Researcher: The target is a Peptidase C51 domain-containing protein from Patellogastropoda.

Its sequence is: MGWGKKLKIQFSGEDGWGSAISQNMSQLYTMLQKKPVTGDMIASIAESYIGSEDWSIASSSGPGPGTYKAHLFIEDVIDQAGGSVPKKWLGIGGPISIEEWANPESPFLVDDENWKRVTKPKEGDVVTDGKHIGFITGYRTTTHPGKKKIKQDNWGFKPGQSIDKFIIWRYVN

The starting minibinder is: MEEELRKLFKKLFYAMAEKDGVSPEEAKEDVDELSNEMVGQLMELVKQGKLTEKGAETFARYFLVKNLKALKQ

Predicted complex (target, then binder):
């Protein structure tokens, strides 16, 4: 039996591949649309972008080349998961910057019912050391925009960095 | 958008081929066929109004990450 046929059986059985896939995807999509945004979903979406250069300083995406885009990665992942980040000026001023995420007393976050500051990290939490920002995606593991691409580091934003003093925010809706 | 979805599914299927001891060269035709089939199914749901384009990408990314993690178990 060829490898492709074995794989089709693994996902849907011999004769039901296309139909079973369609039914499973529709059901899963319906569940995701109706369920609260979860940290697992946020973390999974963030990790799916590892290697992407869309948020690099050189990228022509968003505000264009030469712009800091790490906070836009946070917005894009949360939006894709079905949530929202705080916005300035009733949305006109765009998503809050790393300066606000790094401020434990930020009125944008403190007054936003969707976000709660936490002290124990969980997958999907937004974490920042004041200069870098990203998502917790595993035990002592962050997924975040690096200079060139989305990357994953243990213990913070570079190898061996402790996350104990970081500011952590959790999406709670 | 279809090309990005195809890349995500190819990434998963090549990882599955590697786990099964199938070289990328041996797997290529099957990976292409399966990826096109998966993308086609997602795009049909979008056409029927049962899924948004954003939702299709979200599902594909979630599906990729969950299945890649399952391969390591």
């Amino acid at each position: 039996m060829g490898w492709g046929k074995k794989l089709k059986i693994q996902f849907s059985g011999e004769d039901g591949w296309g139909s079973a896939i369609s039914q499973n995807m529709s059901q899963l999509y319906t569940m995701l649309q109706k369920k609260p945004v979860t940290g697992d979903m946020i973390a999974s979406i963030a990790e799916s972008y590892i290697g992407s250069e869309d948020w690099s300083i050189a990228s022509s995406s968003g505000p264009g080349p030469g712009t800091y885009k790490a906070h836009l990665f946070i917005e894009d992942v949360i939006d894709q998961a079905g949530g929202s980040v705080p916005k300035k000026w009733l949305g006109i001023g765009g998503p809050i910057s790393i300066e606000e995420w790094a401020n434990p007393e930020s009125p944008f976050l403190v007054d936003d019912e969707n976000w709660k500051r936490v002290t124990k990290p969980k997958e999907g939490d937004v974490v920042t050391d004041g200069k870098h920002i990203g998502f917790i995606t595993g035990y002592r593991t962050t997924t975040h925009p690096g200079k060139k691409k989305i990357k994953q580091d243990n213990w913070g934003f570079k190898p061996g960095q402790s996350i104990d003093k970081f500011i952590i925010w959790r999406y709670v809706n | 958008m279809e090309e990005e979805l195809r890349k995500l599914f190819k990434k998963l299927f090549y990882a599955m081929a590697e786990k099964d001891g199938v070289s990328p060269e041996e797997a290529k035709e099957d990976v292409d066929e399966l990826s096109n089939e998966m993308v086609g199914q997602l795009m049909e749901l979008v056409k029927q109004g049962k899924l948004t384009e954003k939702g299709a990408e979200t599902f594909a990314r979630y599906f990729l990450v969950k299945n890649l993690k399952a391969l390591k178990q």

Modeller: Every structure and binding outcome here is a computed prediction, and none is measured.

Researcher: Take A27V with R61K. The binder's Ala27 rests against target Trp3, and its Arg61 packs and hydrogen-bonds with target Ser48 and Tyr49. Would this mutant hurt the binder's grip?

Modeller: Yes, it is predicted to weaken binding, so the starting sequence remains the working design. No reliable pose emerges. Lysine may not reproduce arginine's hydrogen bonds, or valine may crowd Trp3, but the effects can't be separated.

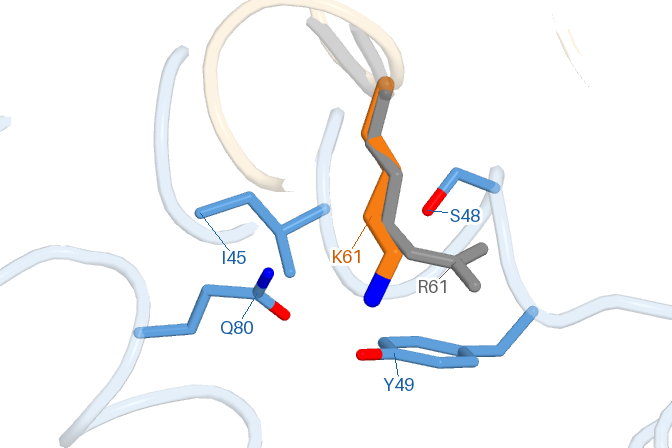
R61K overlaid on the earlier pose near target Ser48 and Tyr49, with the old side chain gray, the new one orange and target residues blue. The close-ups each come from a single predicted structure, whose polar contacts are dashed; the text goes by what most predictions agree on, which may be fewer bonds.

Researcher: The binder's Lys69 forms a salt bridge with target Glu47. Does K69V weaken or strengthen the association?

Modeller: It weakens it in the prediction, and we keep lysine. The binder's placement becomes uncertain, plausibly because a short, uncharged valine cannot pair with Glu47.

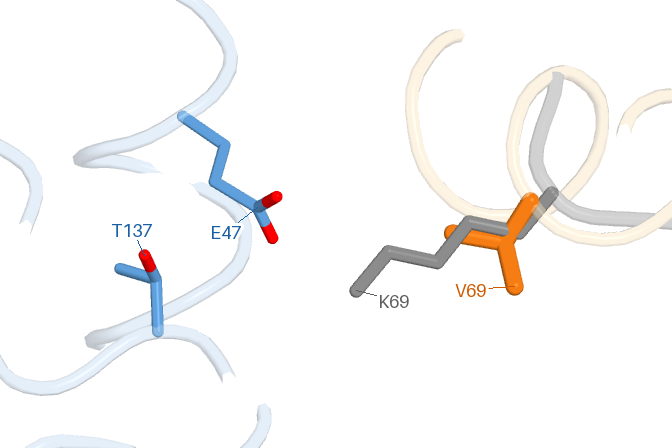
K69V overlaid on the earlier pose near target Glu47 and Thr137.

Researcher: Thr58, in the binder's third helix, hydrogen-bonds to the backbone of target Gln80. Is T58G worth pursuing?

Modeller: Yes, it is predicted to bind far better and becomes the working design. Gly58 only grazes target Ile45 and Gln80. A few contacts disappear elsewhere, but binder Leu45 now meets target Tyr29, binder Lys54 pairs with target Asp76, and binder Glu57 hydrogen-bonds to target Tyr49. Removing the side chain probably lets the helix settle more snugly, which seems worth more than the lost bond.

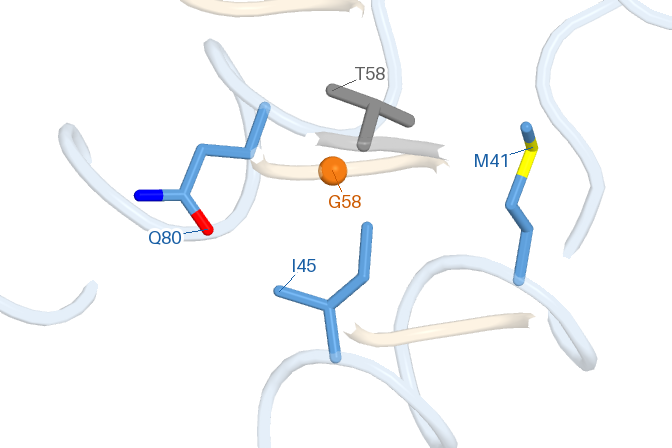
T58G beside target Met41, Ile45 and Gln80.

Researcher: Glu37, in the binder's second helix, lies against target Ile21. Does E37M do anything to binding?

Modeller: Not really, it is predicted to be neutral, and we don't adopt it. Met37 makes no lasting contact, which suggests that touching Ile21 from here contributes little.

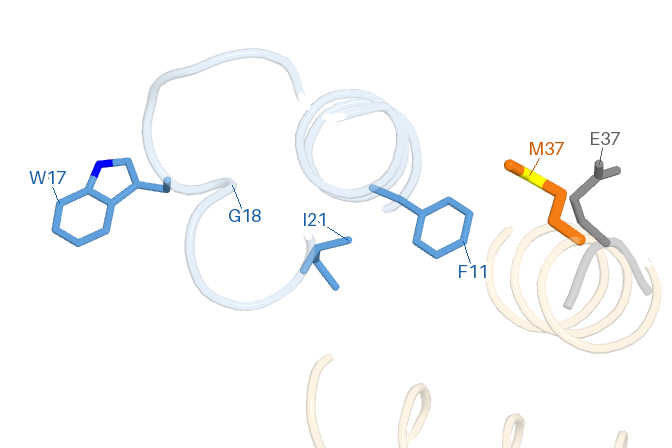
E37M near target Phe11, Trp17 and Ile21.

Researcher: Consider R6K, G55T and F59A together. The binder's Arg6 has no stable contact, its Gly55 brushes target Gln80, and its Phe59 packs against target Met25, Leu28 and Leu32. Is this a downgrade from the working design?

Modeller: No, it is a predicted upgrade, and all three carry forward. Lys6 still has no stable contact, Thr55 lightly touches target Leu32, Asp79, Gln80 and Gly82, and Ala59 keeps only Leu32. Binder Tyr62 gains target Met31, and binder Met16 and Leu34 regain target Phe11 and Lys8, though the Asp76 salt bridge goes. Losing the bulky ring may help the helices seat, but no single substitution can take the credit.

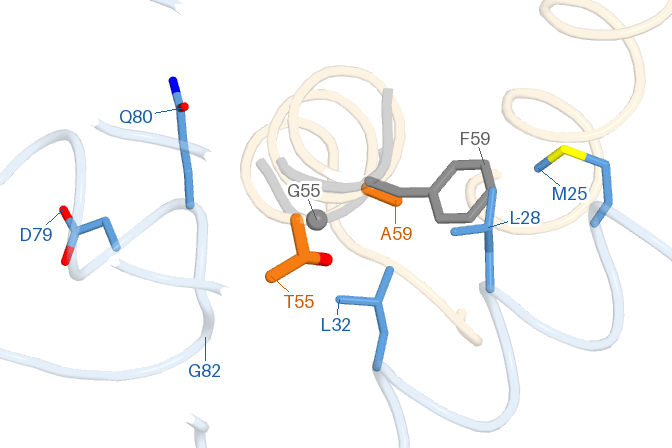
F59A and G55T among target Met25, Leu28, Leu32 and Gln80.

Researcher: The binder's Glu57 hydrogen-bonds to target Tyr49 and leans on Gln80, while its Lys69 pairs with target Glu47. Would E57V with K69R hurt the grip?

Modeller: No, predicted binding holds steady, and the working design stays. Val57 keeps the Gln80 contact without the hydrogen bond, and Arg69 keeps the salt bridge. Binder Phe13 also shifts from target Leu7 and Phe11 to Trp17. Set beside K69V, this suggests that position 69 needs a positive charge more than lysine specifically.

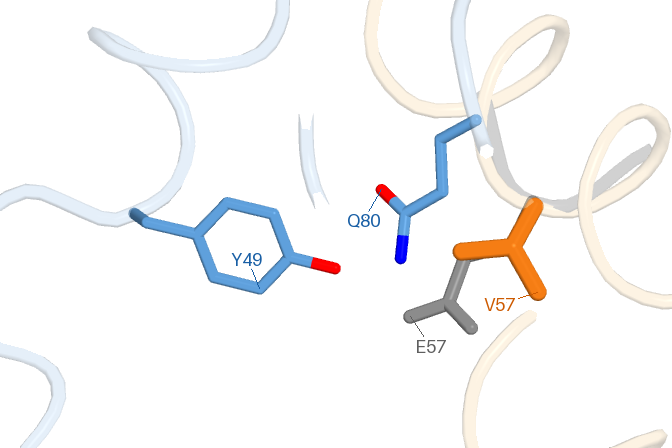
E57V beside target Tyr49 and Gln80.

Researcher: In the working design, binder Glu37 touches target Trp17, and binder Gly58 just reaches target Ile45 and Gln80. Does E37W with G58Y weaken or strengthen the association?

Modeller: It greatly weakens the predicted association, so both are dropped. The model finds no convincing pose. I suspect tyrosine cannot fit where removing threonine helps, although the tryptophan could contribute too.

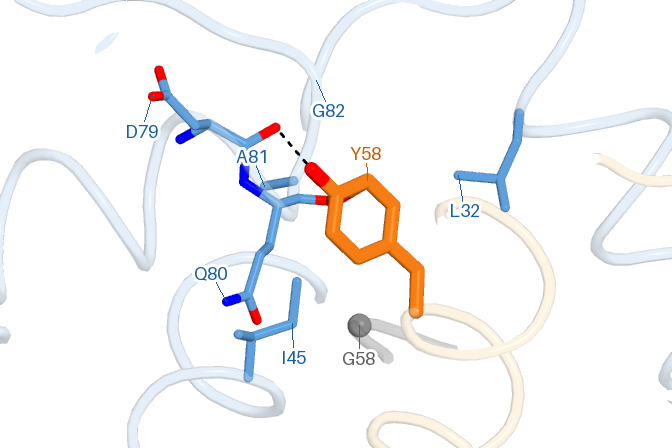
G58Y near target Leu32, Ile45 and Gln80.

Researcher: The binder's Met38 sits against target Ile21 and Met25. Is M38F worth pursuing?

Modeller: Not for binding, which is predicted to be unchanged, so methionine stays. Phe38 touches the same residues. This greasy patch apparently accepts a flexible chain or a ring equally well.

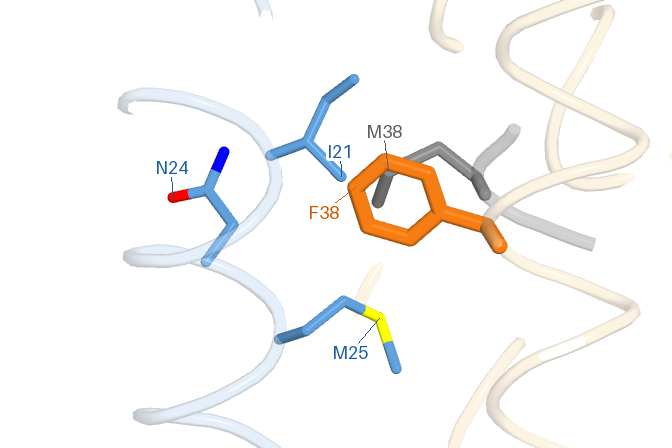
M38F beside target Ile21, Asn24 and Met25.

Researcher: Val65, in the binder's third helix, packs against target Ser44 and Ser48. Does V65A do anything to binding?

Modeller: Yes, it sharply weakens predicted binding, and we keep valine. Ala65 reaches Ser44 but loses Ser48. Valine's branches probably fill the space over these small serines, so trimming them leaves a gap. Smaller isn't better everywhere on this helix.

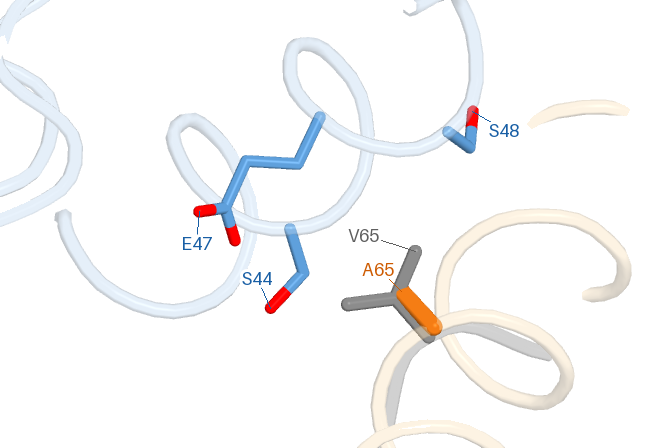
V65A facing target Ser44, Glu47 and Ser48.

Researcher: The binder's Arg61 lies against target Ile45, Ser48 and Tyr49, and hydrogen-bonds to Ser48, Tyr49 and the Ser48 backbone. Should R61H count as a downgrade?

Modeller: Yes, a large predicted downgrade, so arginine stays. His61 still touches and hydrogen-bonds with Ser48 and Tyr49, but loses Ile45 and the backbone bond. Binder Lys54 also loses a salt bridge to target Asp79, and binder Glu57 its bond to Tyr49. Histidine seems too short to do all that arginine does.

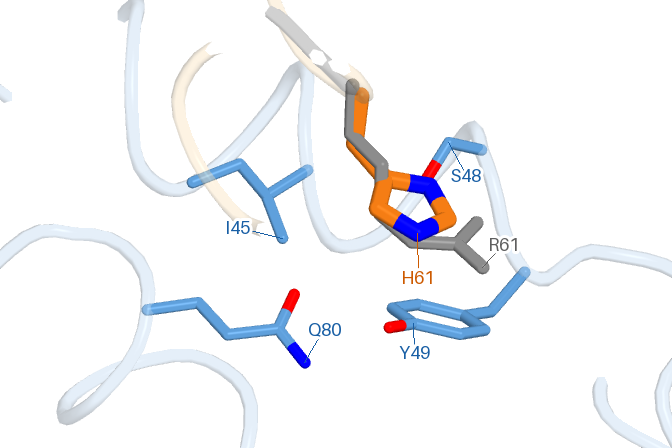
R61H beside target Ile45, Ser48 and Tyr49.

Researcher: Would R61Y, replacing that same arginine against target Ile45, Ser48 and Tyr49, hurt the grip?

Modeller: Yes, predicted binding is much weaker, and the mutant is set aside. It has no dependable pose. A rigid ring with a hydroxyl probably cannot mimic a flexible chain tipped with several hydrogen-bond donors.

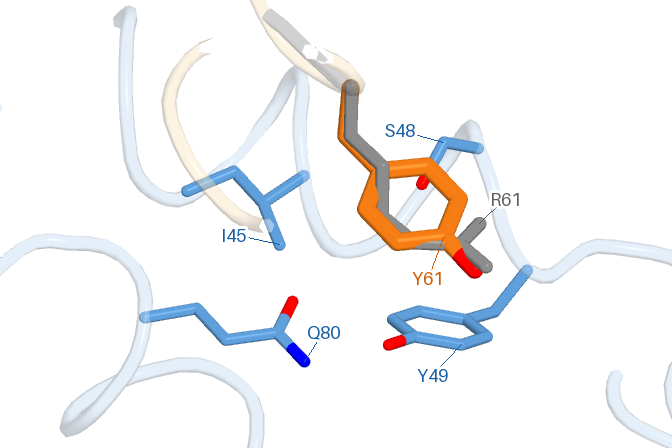
R61Y overlaid on the earlier pose near target Ile45, Ser48 and Tyr49.

Researcher: The binder's Ala27 touches target Trp3. Does A27G alone weaken or strengthen the association?

Modeller: Neither, according to the prediction, and alanine stays. Gly27 has no persistent contact. The methyl group may be dispensable because binder Ala17, Asp20, Val22, Asp30 and Val31 also surround Trp3.

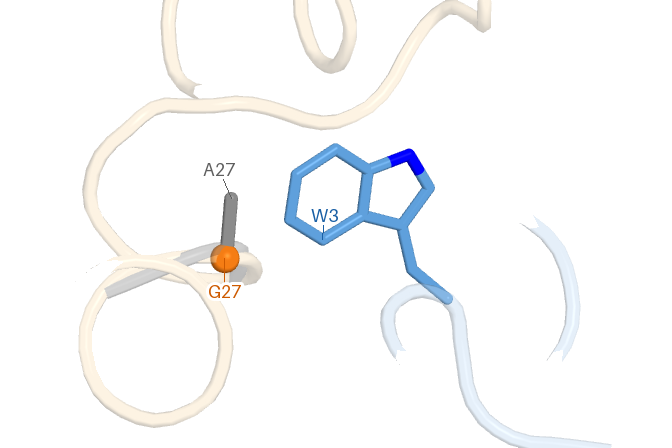
A27G beside target Trp3.

Researcher: In the binder's first helix, Glu4 has no regular target contact, and Met16 packs against target Leu7 and Phe11. Is E4K with M16K worth pursuing?

Modeller: Yes, it is predicted to bind better and becomes the working design. Lys4 has no regular contact either. Lys16 keeps Leu7 and Phe11 and adds packing and a hydrogen bond with target Gln10, while binder Glu57 gains a bond to target Gln80. Lysine's hydrocarbon stem can stand in for methionine while its tip finds a polar partner. That may explain the gain, but the pair also makes the binder more positive, and neither substitution appears alone.

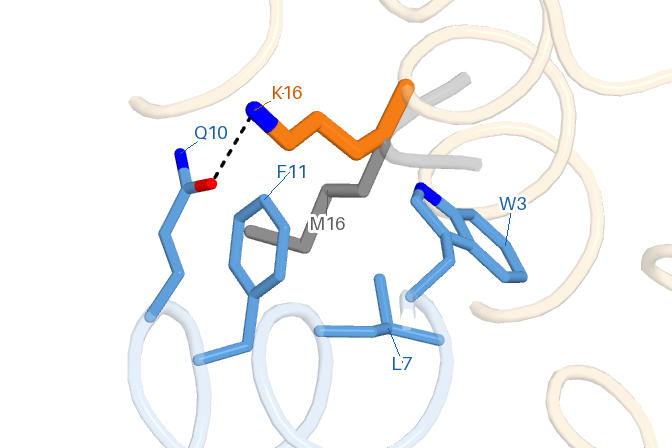
M16K beside target Leu7, Gln10 and Phe11.

Researcher: Binder Arg61 still packs on target Ile45, Ser48 and Tyr49 and hydrogen-bonds to the latter two. Does R61M do anything to binding?

Modeller: Yes, it weakens predicted binding greatly, so we retain arginine. Met61 keeps the packing and adds target Gln80, but forms no hydrogen bonds. Binder Glu57 loses its Tyr49 bond and Gln80 packing, and binder Lys50 leaves target Tyr29. Taken with histidine, this suggests the site needs both reach and a polar, probably charged, tip.

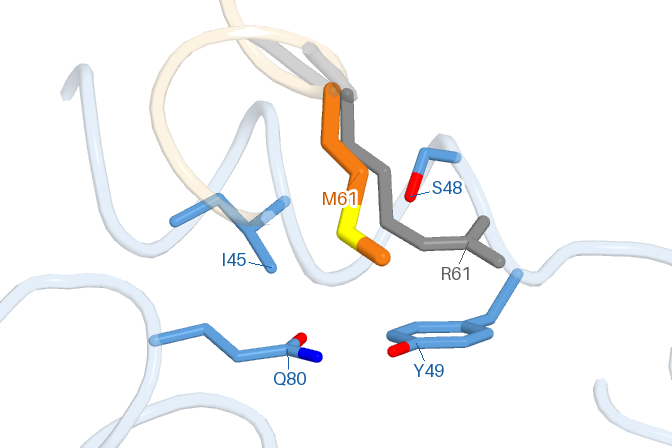
R61M among target Ile45, Ser48, Tyr49 and Gln80.

Researcher: The binder's Phe13 covers target Leu7 and Phe11, and its Gly58 skims target Met41, Ile45 and Gln80. Is F13I with G58K a downgrade?

Modeller: Yes, a severe one in the prediction, and neither is kept. The complex has no trustworthy pose. Lysine may crowd the close approach at 58, or isolcucine may cover the hydrophobic patch less well than a ring. Either or both could be responsible.

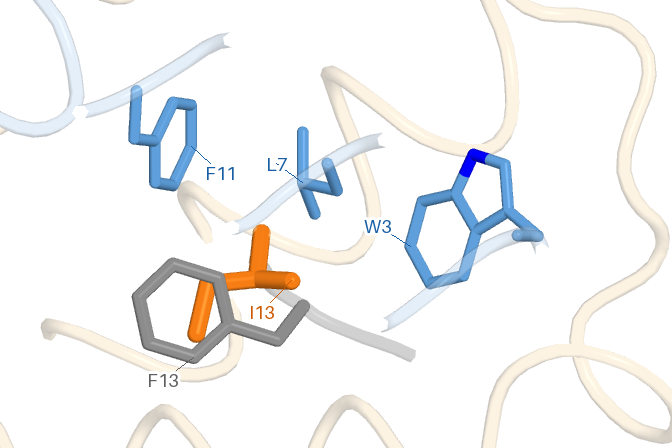
F13I near target Trp3, Leu7 and Phe11.

Researcher: Binder Glu37 contacts target Ile21, and binder Gln41 contacts target Ile21 and Met25. Would E37Y with Q41E hurt the grip?

Modeller: No, binding is expected to hold steady, and the working design is unchanged. Tyr37 still touches Ile21, while Glu41 keeps only Met25. Position 37 seems tolerant even of a ring, which points toward G58Y as the problem in the E37W mutant, without proving it.

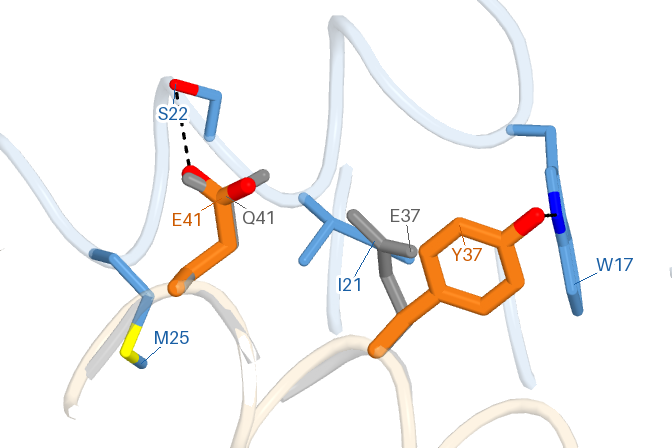
E37Y and Q41E near target Trp17, Ile21 and Met25.

Researcher: Take G58L with R61A. Binder Gly58 lightly touches target Met41, Ile45 and Gln80, and binder Arg61 has its packing and hydrogen bonds around target Ser48 and Tyr49. Does this weaken or strengthen the association?

Modeller: It weakens it heavily in the prediction, and both are rejected. No credible pose is found. Leucine adds bulk where space seems scarce, and alanine removes arginine's reach and bonding, so either might be enough.

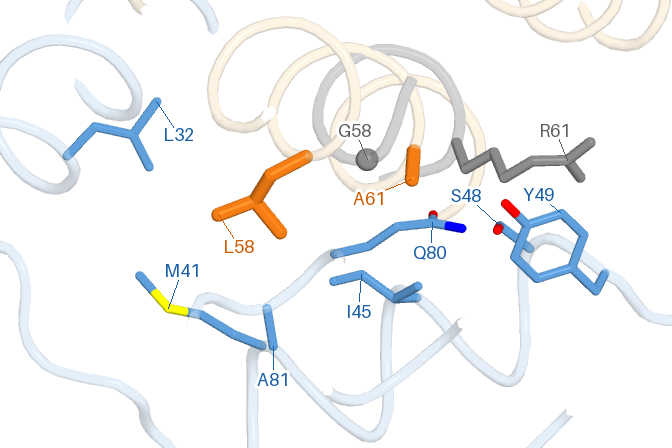
G58L and R61A near target Ile45, Ser48, Tyr49 and Gln80.

Researcher: Leu51, in a binder loop, rests on target Leu32. Is L51R worth pursuing?

Modeller: Not for binding, as the prediction is about the same, so leucine stays. Arg51 keeps that packing and hydrogen-bonds to the Leu32 backbone, while binder Glu57 loses its bond to target Gln80. The changes may offset each other.

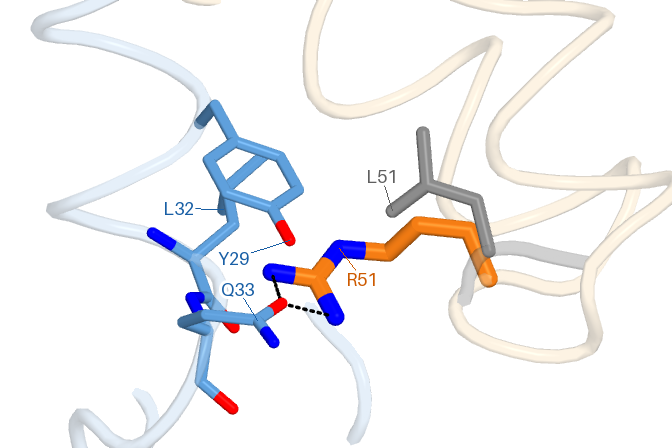
L51R near target Tyr29, Leu32 and Gln33.

Researcher: Which design is best overall?

Modeller: The one carrying E4K, R6K, M16K, G55T, T58G and F59A. It is predicted to bind far better than the start, with a confidently modelled interface.

Its sequence is: MEEKLKKLFKKLFYAKAEKDGVSPEEAKEDVDELSNEMVGQLMELVKQGKLTEKTAEGAARYFLVKNLKALKQ

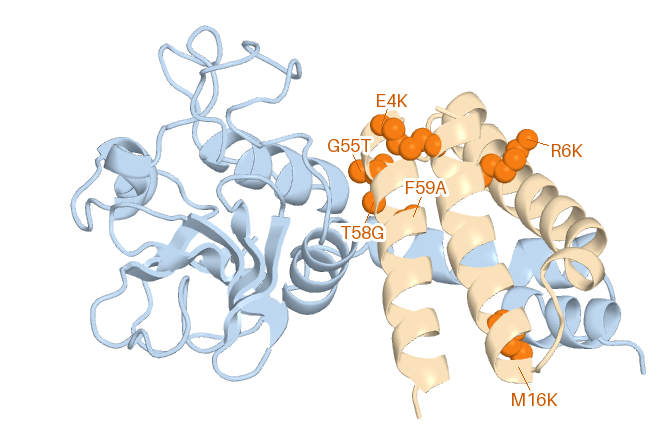
The whole final complex, with the target pale blue, the binder pale orange and side chains that differ from the start as orange spheres.

Researcher: What does this target want from a binder?

Modeller: The predictions favor a closely seated third helix. On the binder, that means glycine at 58, arginine at 61 to pack and hydrogen-bond around target Ser48 and Tyr49, valine at 65 over target Ser44 and Ser48, and a positive charge at 69 for target Glu47. Binder Tyr62 and Lys66 engage target Asp40, though no mutant tests them.

Elsewhere, the modelled binder surrounds target Trp3 and covers target Leu7 and Phe11 with its Phe13 and the stem of Lys16, whose tip reaches target Gln10. Lys16, Thr55 and Ala59 are favored only as parts of combined substitutions. Binder positions 37, 38 and 51 allow some variety, and 27 tolerates glycine, all without predicted gain.

The predictions argue against replacing Arg61, shrinking Val65 or removing the charge at 69. They also disfavor bulk at 58, although the larger residues there all come paired with another substitution.